Target, holo-[acyl-carrier-protein] synthase from Metschnikowia: MSMVKAIGVDMVKILRITRILQSTHRDRFLSKVLHKKELEVLARSNPERVLQFVAGSWAAKEAVFKTLDRKDQLRFQFRDWYRYNIEGKPNISRVDSFSSDQFLLSISHDGDHLITTVLRLE

Starting antibody Fv (each chain numbered sequentially; H: marks heavy, L: light, and unprefixed residues are the target's): VH: QVQLQESGAEVMKPGASVKISCKATGYKFIMYEIEWMKQRPGGGLEYIGEIEPLIGLAYYNEKFKGKATFTADTSSNTAYMQLSSLTSEDSAVYYCARDDHGLDYWGQGTTLTVSS VL: DIELTQSPATLSVTPGDSVSLSCRASQSVGSDLHWYQQKSHEPPRLLIKYASTLESGIPSRFSGSGSGTDFTLSINSVETEDFGMYFCGQDKTLPLTFGGGTKLEIK

A model of the two together, with the target as the first chain:
């Protein structure tokens, strides 16, 4: 049975992401932060959904980072991870990982902040 | 053991430029923005601006546009602020700080003295 | 720019007194207001984040309250190490802004 190895929590100010998406750095940011599967989701999204998706993905990846051991933290790259849904529930994983660990994700937001929680299971 | 280490005090002449460094240790540099502040003797804190180190995106308080320029070097985990066209009004202590839901870690401060 | 107005400018107190410092914002900052302490010749130190959350390692005699435009930092039974400057700062919007500070000094 799966056992909890770690929990990570992160909160992001949505304004930070808004500023980046409105800047000339938008495409560079997206390419460094998002996995190609997440970029496909953006291609189908309206501007408001793009903002929430990018903010959620950023915060989720910061929360994942907090669940990793020191060695894996030093090698961390945002775009190696992607979030997806299973039966309407958000999840996050690293595509090329052979690890059996699972990363469950919860996202909540109001107009100003978005919070993510990641539960790492072995 | 998060630490921000600023470069040492500087004495400069009017019209010169100076580059202040802020070296981060003990955390993943690209995960947090670096904020820059100015404080004159006996005065309050003034926000100069910030840099997002992953992509090098800077924001400048309108009062400091043209005065300050931010860069970040992710290979050395160091943020930089360059101040140009120095005047006596630039004499102050300059701080860098990490933004993690408040400015939770500050550099020790860099004293800049601009004298004729 | 959001203006933060701190009052009083100076508090002269005896160790053991309890005090309250005020910070008023020119427009709502929600809970995105933080309190900093600065002693002579030192950088500021984060005391309270998000109006009321005590930063790790800060003594429990410090507390914060408020939301929107009116915020209070309270020190229950001031100790000699508490004398210095106190600033509020907001990060709801750019540019970040700070209050002018309250000097806590020995009577």
């Amino acid at each position: 049975m799966s056992m909890v190895k770690a929990i990570g929590v992160d909160m992001v100010k949505i304004l930070r992401i808004t500023r980046i998406l409105q800047s000339t750095h938008r495409d560079r940011f997206l390419s460094k932060v998002l996995h190609k599967k997440e970029l496909e989701v953006l291609a189908r999204s309206n501007p408001e959904r793009v903002l929430q998706f990018v903010a959620g993905s950023w915060a989720a990846k910061e929360a994942v980072f907090k669940t990793l051991d020191r060695k894996d933290q030093l090698r961390f790259q945002f775009r190696d991870w992607y979030r997806y849904n299973i039966e309407g529930k958000p999840n996050i994983s690293r595509v090329d990982s052979f690890s059996s660990d699972q990363f469950l994700l919860s996202i909540s937001h109001d107009g100003d902040h978005l919070i993510t929680t990641v539960l790492r299971l072995e | 053991q998060v630490q921000l280490q600023e470069s040492g005090a500087e004495v400069m002449k009017p019209g010169a430029s100076v580059k202040i460094s802020c070296k981060a240790t003990g955390y993943k540099f690209i995960m947090y923005e670096i904020e820059w502040m100015k404080q004159r003797p006996g005065g309050g804190l003034e926000y100069i601006g910030e840099i997002e180190p992953l992509i090098g995106l800077a924001y400048y308080n309108e009062k400091f546009k043209g005065k300050a320029t931010f860069t970040a070097d992710t290979s050395s985990n160091t943020a930089y602020m360059q101040l140009s066209s120095l005047t006596s009004e630039d004499s102050a202590v300059y701080y860098c700080a990490r933004d993690d839901h408040g400015l939770d870690y500050w550099g020790q401060g860099t004293t800049l003295t601009v004298s004729s | 720019d959001i203006e933060l107005t701190q009052s009083p400018a100076t508090l002269s107190v005896t160790p053991g007194d309890s005090v309250s410092l005020s910070c008023r914002a020119s427009q709502s900052v929600g809970s995105d207001l933080h309190w900093y302490q600065q002693k002579s010749h030192e950088p500021p130190r984060l005391l309270i984040k998000y109006a009321s959350t005590l930063e790790s390692g800060i003594p429990s005699r410090f507390s914060g309250s408020g939301s929107g435009t009116d915020f209070t930092l309270s020190i229950n039974s001031v100790e000699t190490e508490d004398f210095g400057m106190y600033f509020c700062g907001q990060d709801k919007t750019l540019p970040l802004t700070f209050g002018g500070g309250t000097k806590l000094e020995i009577k």

All structures and effects on binding described here are computed, and none has been tested by experiment.

## Trial 1: H:31, H:58, L:92

H:M31 in CDR-H1 rests against E62, F65 and F78, H:A58 in CDR-H2 has no lasting contact, and L:K92 in CDR-L3 pairs with D112. What follows from M to F at position H:31, A to P at H:58 and K to R at L:92?

Prediction: Affinity is expected to rise sharply, and this becomes the parent sequence. H:F31 adds F76 to its contacts, plausibly because a ring suits this aromatic patch. The H:F31 and H:P58 backbones hydrogen-bond to R16 and R19 respectively, and L:R92 keeps the salt bridge. No change can be credited alone.

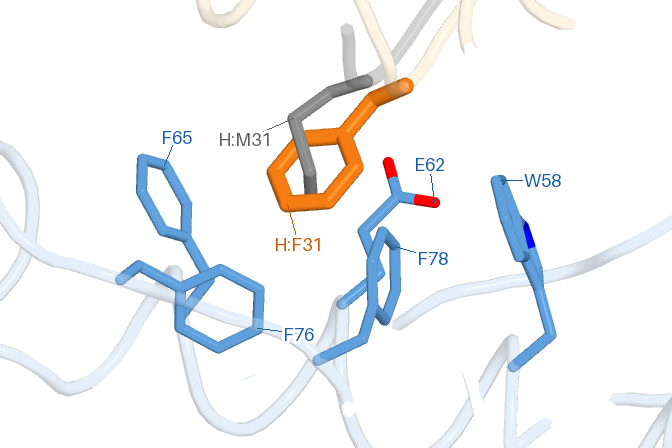
M to F at H:31 beside E62, F65, F76 and F78, with the old side chain gray, the new orange and target residues blue. These views use one predicted model apiece and draw its polar contacts as dashes; the description keeps to bonds found in a majority of the models.

## Trial 2: H:57, H:99, L:50

H:L57 in CDR-H2 lies against R19, I20, S23 and H25, H:D99 in CDR-H3 has no stable partner, and L:Y50 in CDR-L2 touches M11. How do L to F at position H:57, D to N at H:99 and Y to L at L:50 fare?

Prediction: The variant ranks higher and becomes the parent sequence. H:F57 keeps the same neighbors, perhaps covering them more fully, while H:N99 grazes R16 and L:L50 only brushes M11. The contacts do not clearly explain the gain.

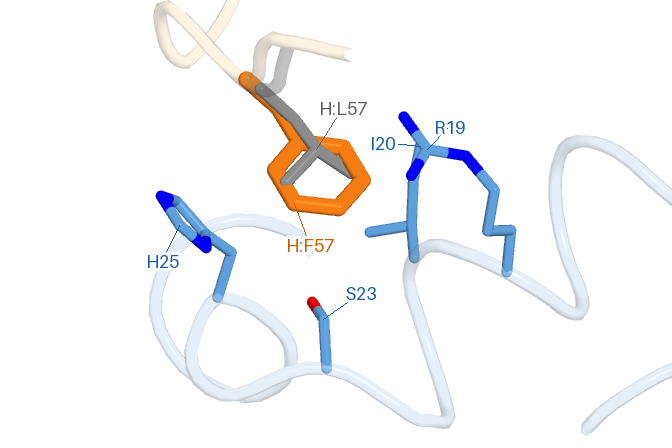
L to F at H:57 beside R19, I20, S23 and H25.

## Trial 3: H:28, H:33, L:96

In CDR-H1, H:K28 touches F65, and H:E33 lies against R16 in a salt bridge. L:L96 in CDR-L3 skims R16. What do K to S at position H:28, E to D at H:33 and L to E at L:96 do?

Prediction: Predicted affinity falls, so the parent sequence stays. H:S28 still meets F65, but L:E96 finds no partner. H:D33 keeps the salt bridge without the packing, so its shorter reach may contribute.

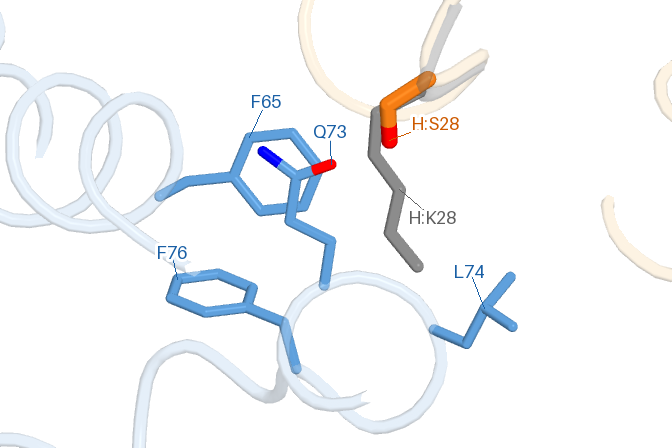
K to S at H:28 near F65, Q73, L74 and F76.

## Trial 4: H:54

H:L54 in CDR-H2 nestles among F29, K32, W58 and F78. What is the effect of L to N at position H:54?

Prediction: This change is expected to reduce affinity greatly and is dropped. H:N54 makes a backbone hydrogen bond to K32 but loses the packing. A small polar amide probably cannot satisfy this largely aromatic pocket.

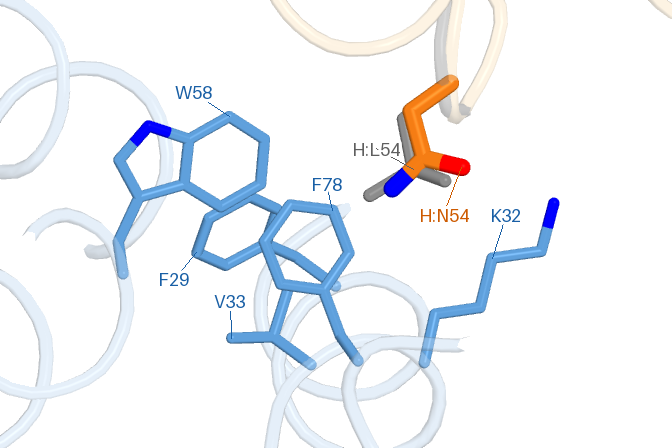
L to N at H:54 among F29, K32, W58 and F78.

## Trial 5: H:31, H:33, H:50

H:F31 covers E62, F65, F76 and F78, while H:E33 and CDR-H2's H:E50 both pair with R16. Where do F to I at position H:31, E to F at H:33 and E to D at H:50 lead?

Prediction: The variant is far inferior by the score and is set aside. H:I31 loses E62, H:F33 merely leans on R16, and H:D50 makes no lasting contact. Removing both salt bridges together may be costly.

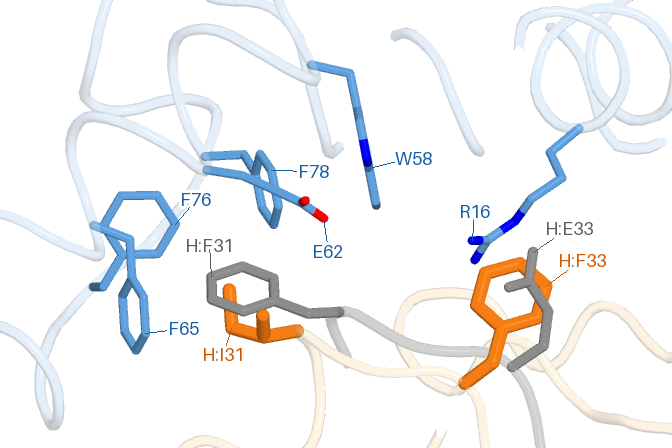
F to I at H:31 and E to F at H:33, with R16, E62, F65, F76 and F78.

## Trial 6: H:28, H:57, H:101

H:K28 touches F65, and H:F57 spans R19, I20, S23 and H25. H:H101 in CDR-H3 contacts M11 and V12 and hydrogen-bonds to the M11 backbone. How do K to M at position H:28, F to H at H:57 and H to W at H:101 compare?

Prediction: They rank much lower and are discarded. The antibody cannot be placed reliably, leaving the cause open, though tryptophan may be too bulky beside M11.

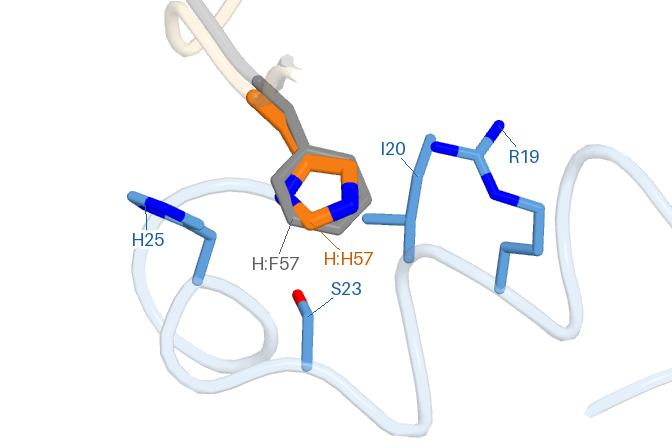
F to H at H:57 with R19, I20, S23 and H25.

## Trial 7: H:33

H:E33 both lies against R16 and pairs with its charge. What does E to Q at position H:33 do?

Prediction: It is expected to enhance affinity and enters the parent sequence. H:Q33 keeps the packing without the salt bridge, H:E50 pairs with R19, and H:E52 settles against R16 and I20. A neutral residue of the same length may ease repulsion among these glutamates.

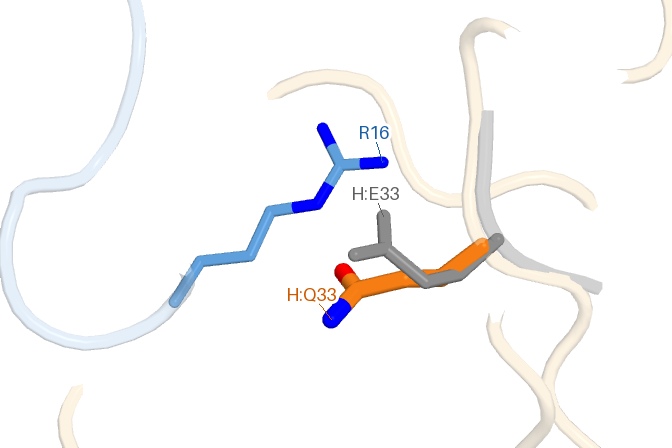
E to Q at H:33 beside R16.

## Trial 8: H:33, H:50, H:59

H:Q33 touches R16, H:E50 pairs with R19, and H:Y59 in CDR-H2 leans on R19. What comes of Q to S at position H:33, E to R at H:50 and Y to Q at H:59?

Prediction: Predicted affinity falls steeply, and the parent sequence stands. No dependable binding arrangement emerges. Placing H:R50 near the target's arginines could turn attraction into repulsion.

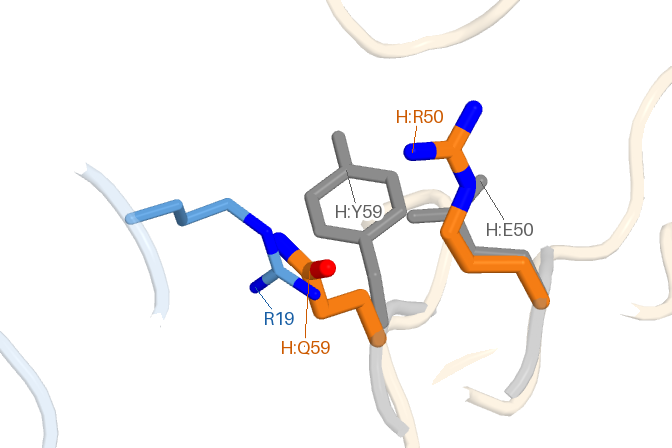
E to R at H:50 and Y to Q at H:59 near R19, overlaid on the parent's pose.

## Trial 9: H:31, H:101, L:91

H:F31 occupies the aromatic patch, H:H101 meets M11 and V12, and L:D91 in CDR-L3 holds K13 by a salt bridge and a backbone hydrogen bond. How do F to D at position H:31, H to N at H:101 and D to E at L:91 rank?

Prediction: They rank far lower and are not kept. The modeled placement is uncertain, but an acid among phenylalanines and near E62 is one plausible cause.

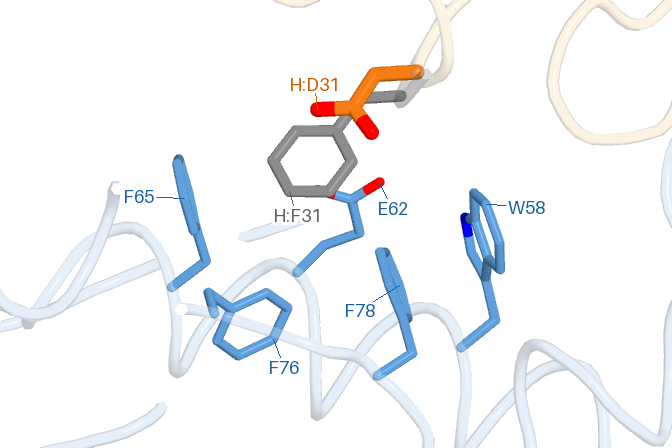
F to D at H:31 with E62, F65, F76 and F78.

## Trial 10: H:31

H:F31 contacts E62 and three phenylalanines. What happens with F to Q at position H:31 alone?

Prediction: The change is expected to reduce affinity markedly and is dropped. H:Q31 gains a hydrogen bond to D10 but leaves F65, F76 and F78, and H:Y32 loses its bond to E62. The new polar contact apparently cannot replace the nonpolar packing.

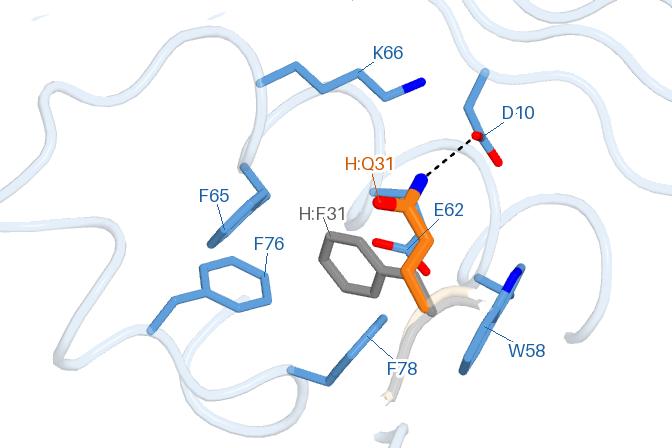
F to Q at H:31 with D10, E62, F65, F76 and F78.

## Trial 11: H:56, H:57, L:96

H:G56 in CDR-H2 grazes H25, H:F57 spans R19, I20, S23 and H25, and L:L96 has no stable contact. What about G to D at position H:56, F to Y at H:57 and L to I at L:96?

Prediction: The score is about level, so the parent sequence stays. H:Y57 keeps the ring's contacts and hydrogen-bonds to R19, while H:Y59 loses R19, possibly an even trade. H:D56 and L:I96 remain peripheral.

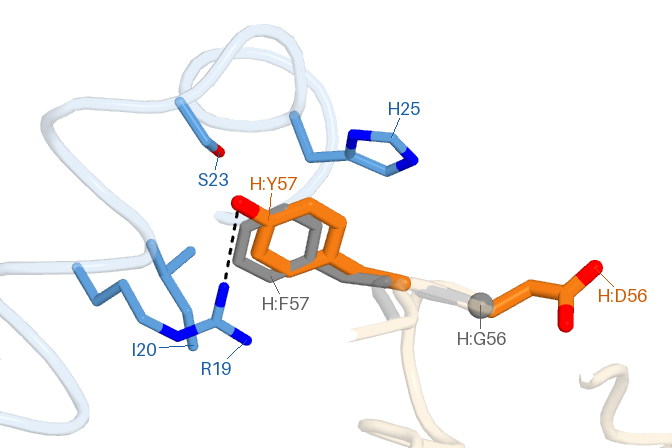
F to Y at H:57 and G to D at H:56, with R19, I20, S23 and H25.

## Trial 12: H:59

H:Y59 rests on R19. How does Y to N at position H:59 fare?

Prediction: Predicted affinity is essentially unchanged, and the change is not adopted. H:N59, H:E50 and H:F57 all lose R19, which instead bonds to the L:R92 backbone. This flexible arginine seems able to switch partners.

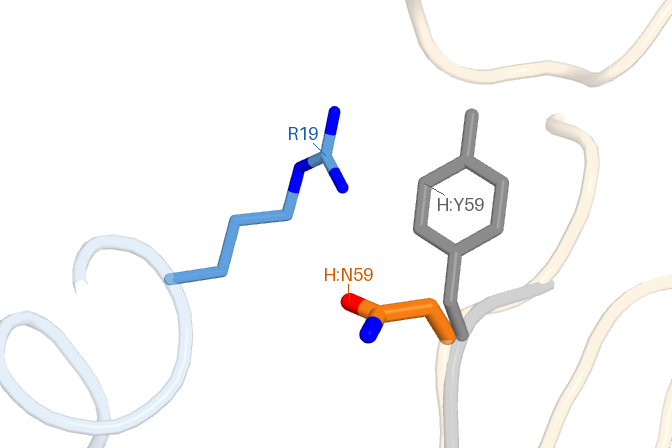
Y to N at H:59 near R19.

## Trial 13: H:31, H:54, H:57

H:F31 covers the aromatic patch, H:L54 fills the pocket by W58, and H:F57 reaches from R19 to H25. What do F to Y at position H:31, L to M at H:54 and F to L at H:57 yield?

Prediction: The variant is inferior by the score and is set aside. H:Y31 keeps its contacts, H:M54 trades F78 for V33, and H:L57 loses R19. H:I30 and H:Y32 also lose F78 and E62 respectively, so small losses may add up.

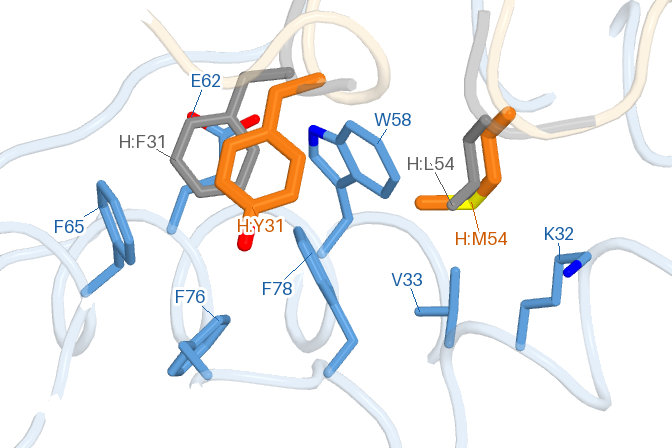
F to Y at H:31 and L to M at H:54, with V33, W58, E62, F65 and F78.

## Trial 14: H:31, H:33, L:94

H:F31 sits among the phenylalanines, H:Q33 touches R16, and L:L94 in CDR-L3 touches R19. What follows from F to K at position H:31, Q to W at H:33 and L to G at L:94?

Prediction: The variant ranks much lower and is discarded. Its position on the target is unresolved. Charge in the aromatic patch or crowding at R16 could be responsible.

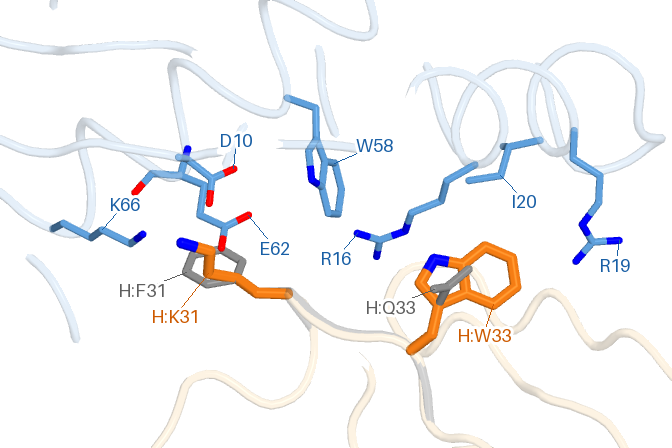
F to K at H:31 and Q to W at H:33 near R16, W58 and E62, overlaid on the parent's pose.

## Trial 15: H:31, H:59, L:92

H:F31 contacts E62 and the phenylalanines, H:Y59 touches R19, and L:R92 lies against D112 in a salt bridge. How do F to D at position H:31, Y to A at H:59 and R to K at L:92 compare?

Prediction: Predicted affinity falls sharply, and the parent sequence stands. H:A59 loses R19, while L:K92 keeps the salt bridge. H:D31 is the likeliest cause, since it abandons the phenylalanines and brings negative charge close to E62.

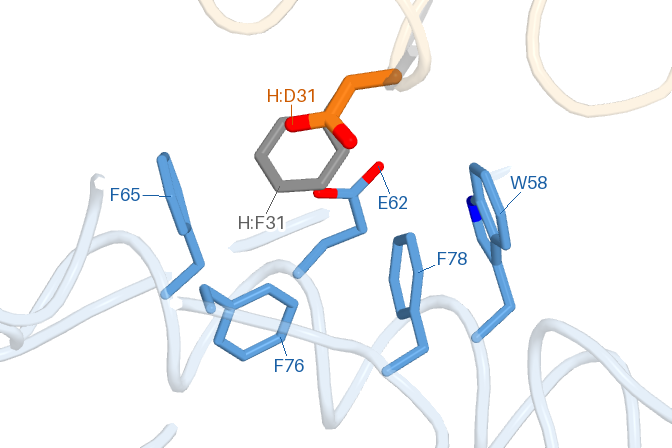
F to D at H:31 beside E62, F65, F76 and F78.

## Trial 16: H:54, H:59, L:50

H:L54 contacts F29, K32, W58 and F78, H:Y59 touches R19, and L:L50 brushes M11. What results from L to F at position H:54, Y to T at H:59 and L to Y at L:50?

Prediction: The variant ranks about the same and is not adopted. H:F54 adds V33 and a backbone bond to K32, and L:Y50 meets M11 and hydrogen-bonds to H113. Losses may offset these gains: H:T59 and H:E50 leave R19, H:I30 leaves F78, and H:I55 leaves R28.

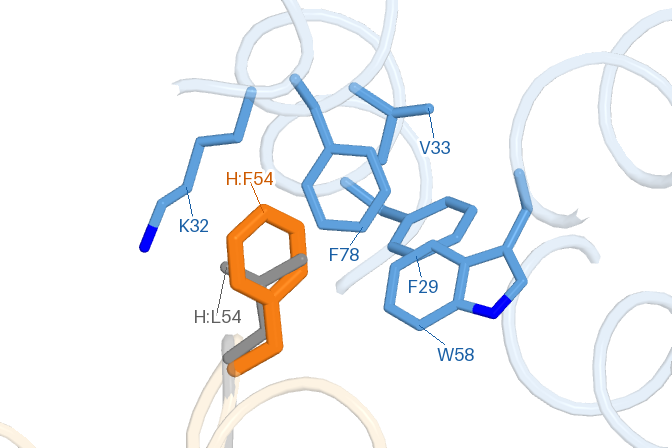
L to F at H:54 among F29, K32, V33, W58 and F78.

## What the predictions favor

The best design combines the changes from trials 1, 2 and 7, and ranks far above the start with a confidently modeled interface: VH: QVQLQESGAEVMKPGASVKISCKATGYKFIFYQIEWMKQRPGGGLEYIGEIEPLIGFPYYNEKFKGKATFTADTSSNTAYMQLSSLTSEDSAVYYCARNDHGLDYWGQGTTLTVSS VL: DIELTQSPATLSVTPGDSVSLSCRASQSVGSDLHWYQQKSHEPPRLLIKLASTLESGIPSRFSGSGSGTDFTLSINSVETEDFGMYFCGQDRTLPLTFGGGTKLEIK

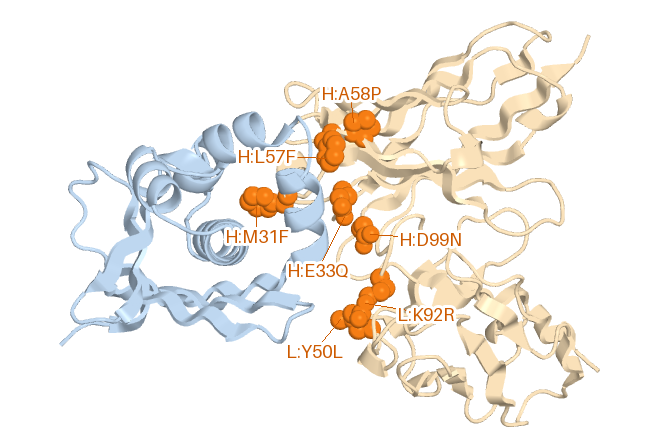
The final complex, with the target pale blue, the binder pale orange and side chains differing from the start as orange spheres.

The predictions favor nonpolar packing on the target's helical face: phenylalanine at H:31 against F65, F76 and F78, and leucine or possibly phenylalanine at H:54 by F29 and W58. An aromatic ring appears to suit H:57 beside I20 and H25. Near R16 and R19, they favor neutral glutamine at H:33 alongside glutamates at H:50 and H:52, while H:59 seems tolerant.

The best model also pairs H:H101 with M11, L:D91 with K13, L:R92 with D112 and L:D32 with H113, though none is tested alone. The clearest things to avoid are polar or charged replacements at H:31 and a small polar residue at H:54. Positive charge at H:50 and bulky rings at H:33 also look unfavorable, but only combined changes support that.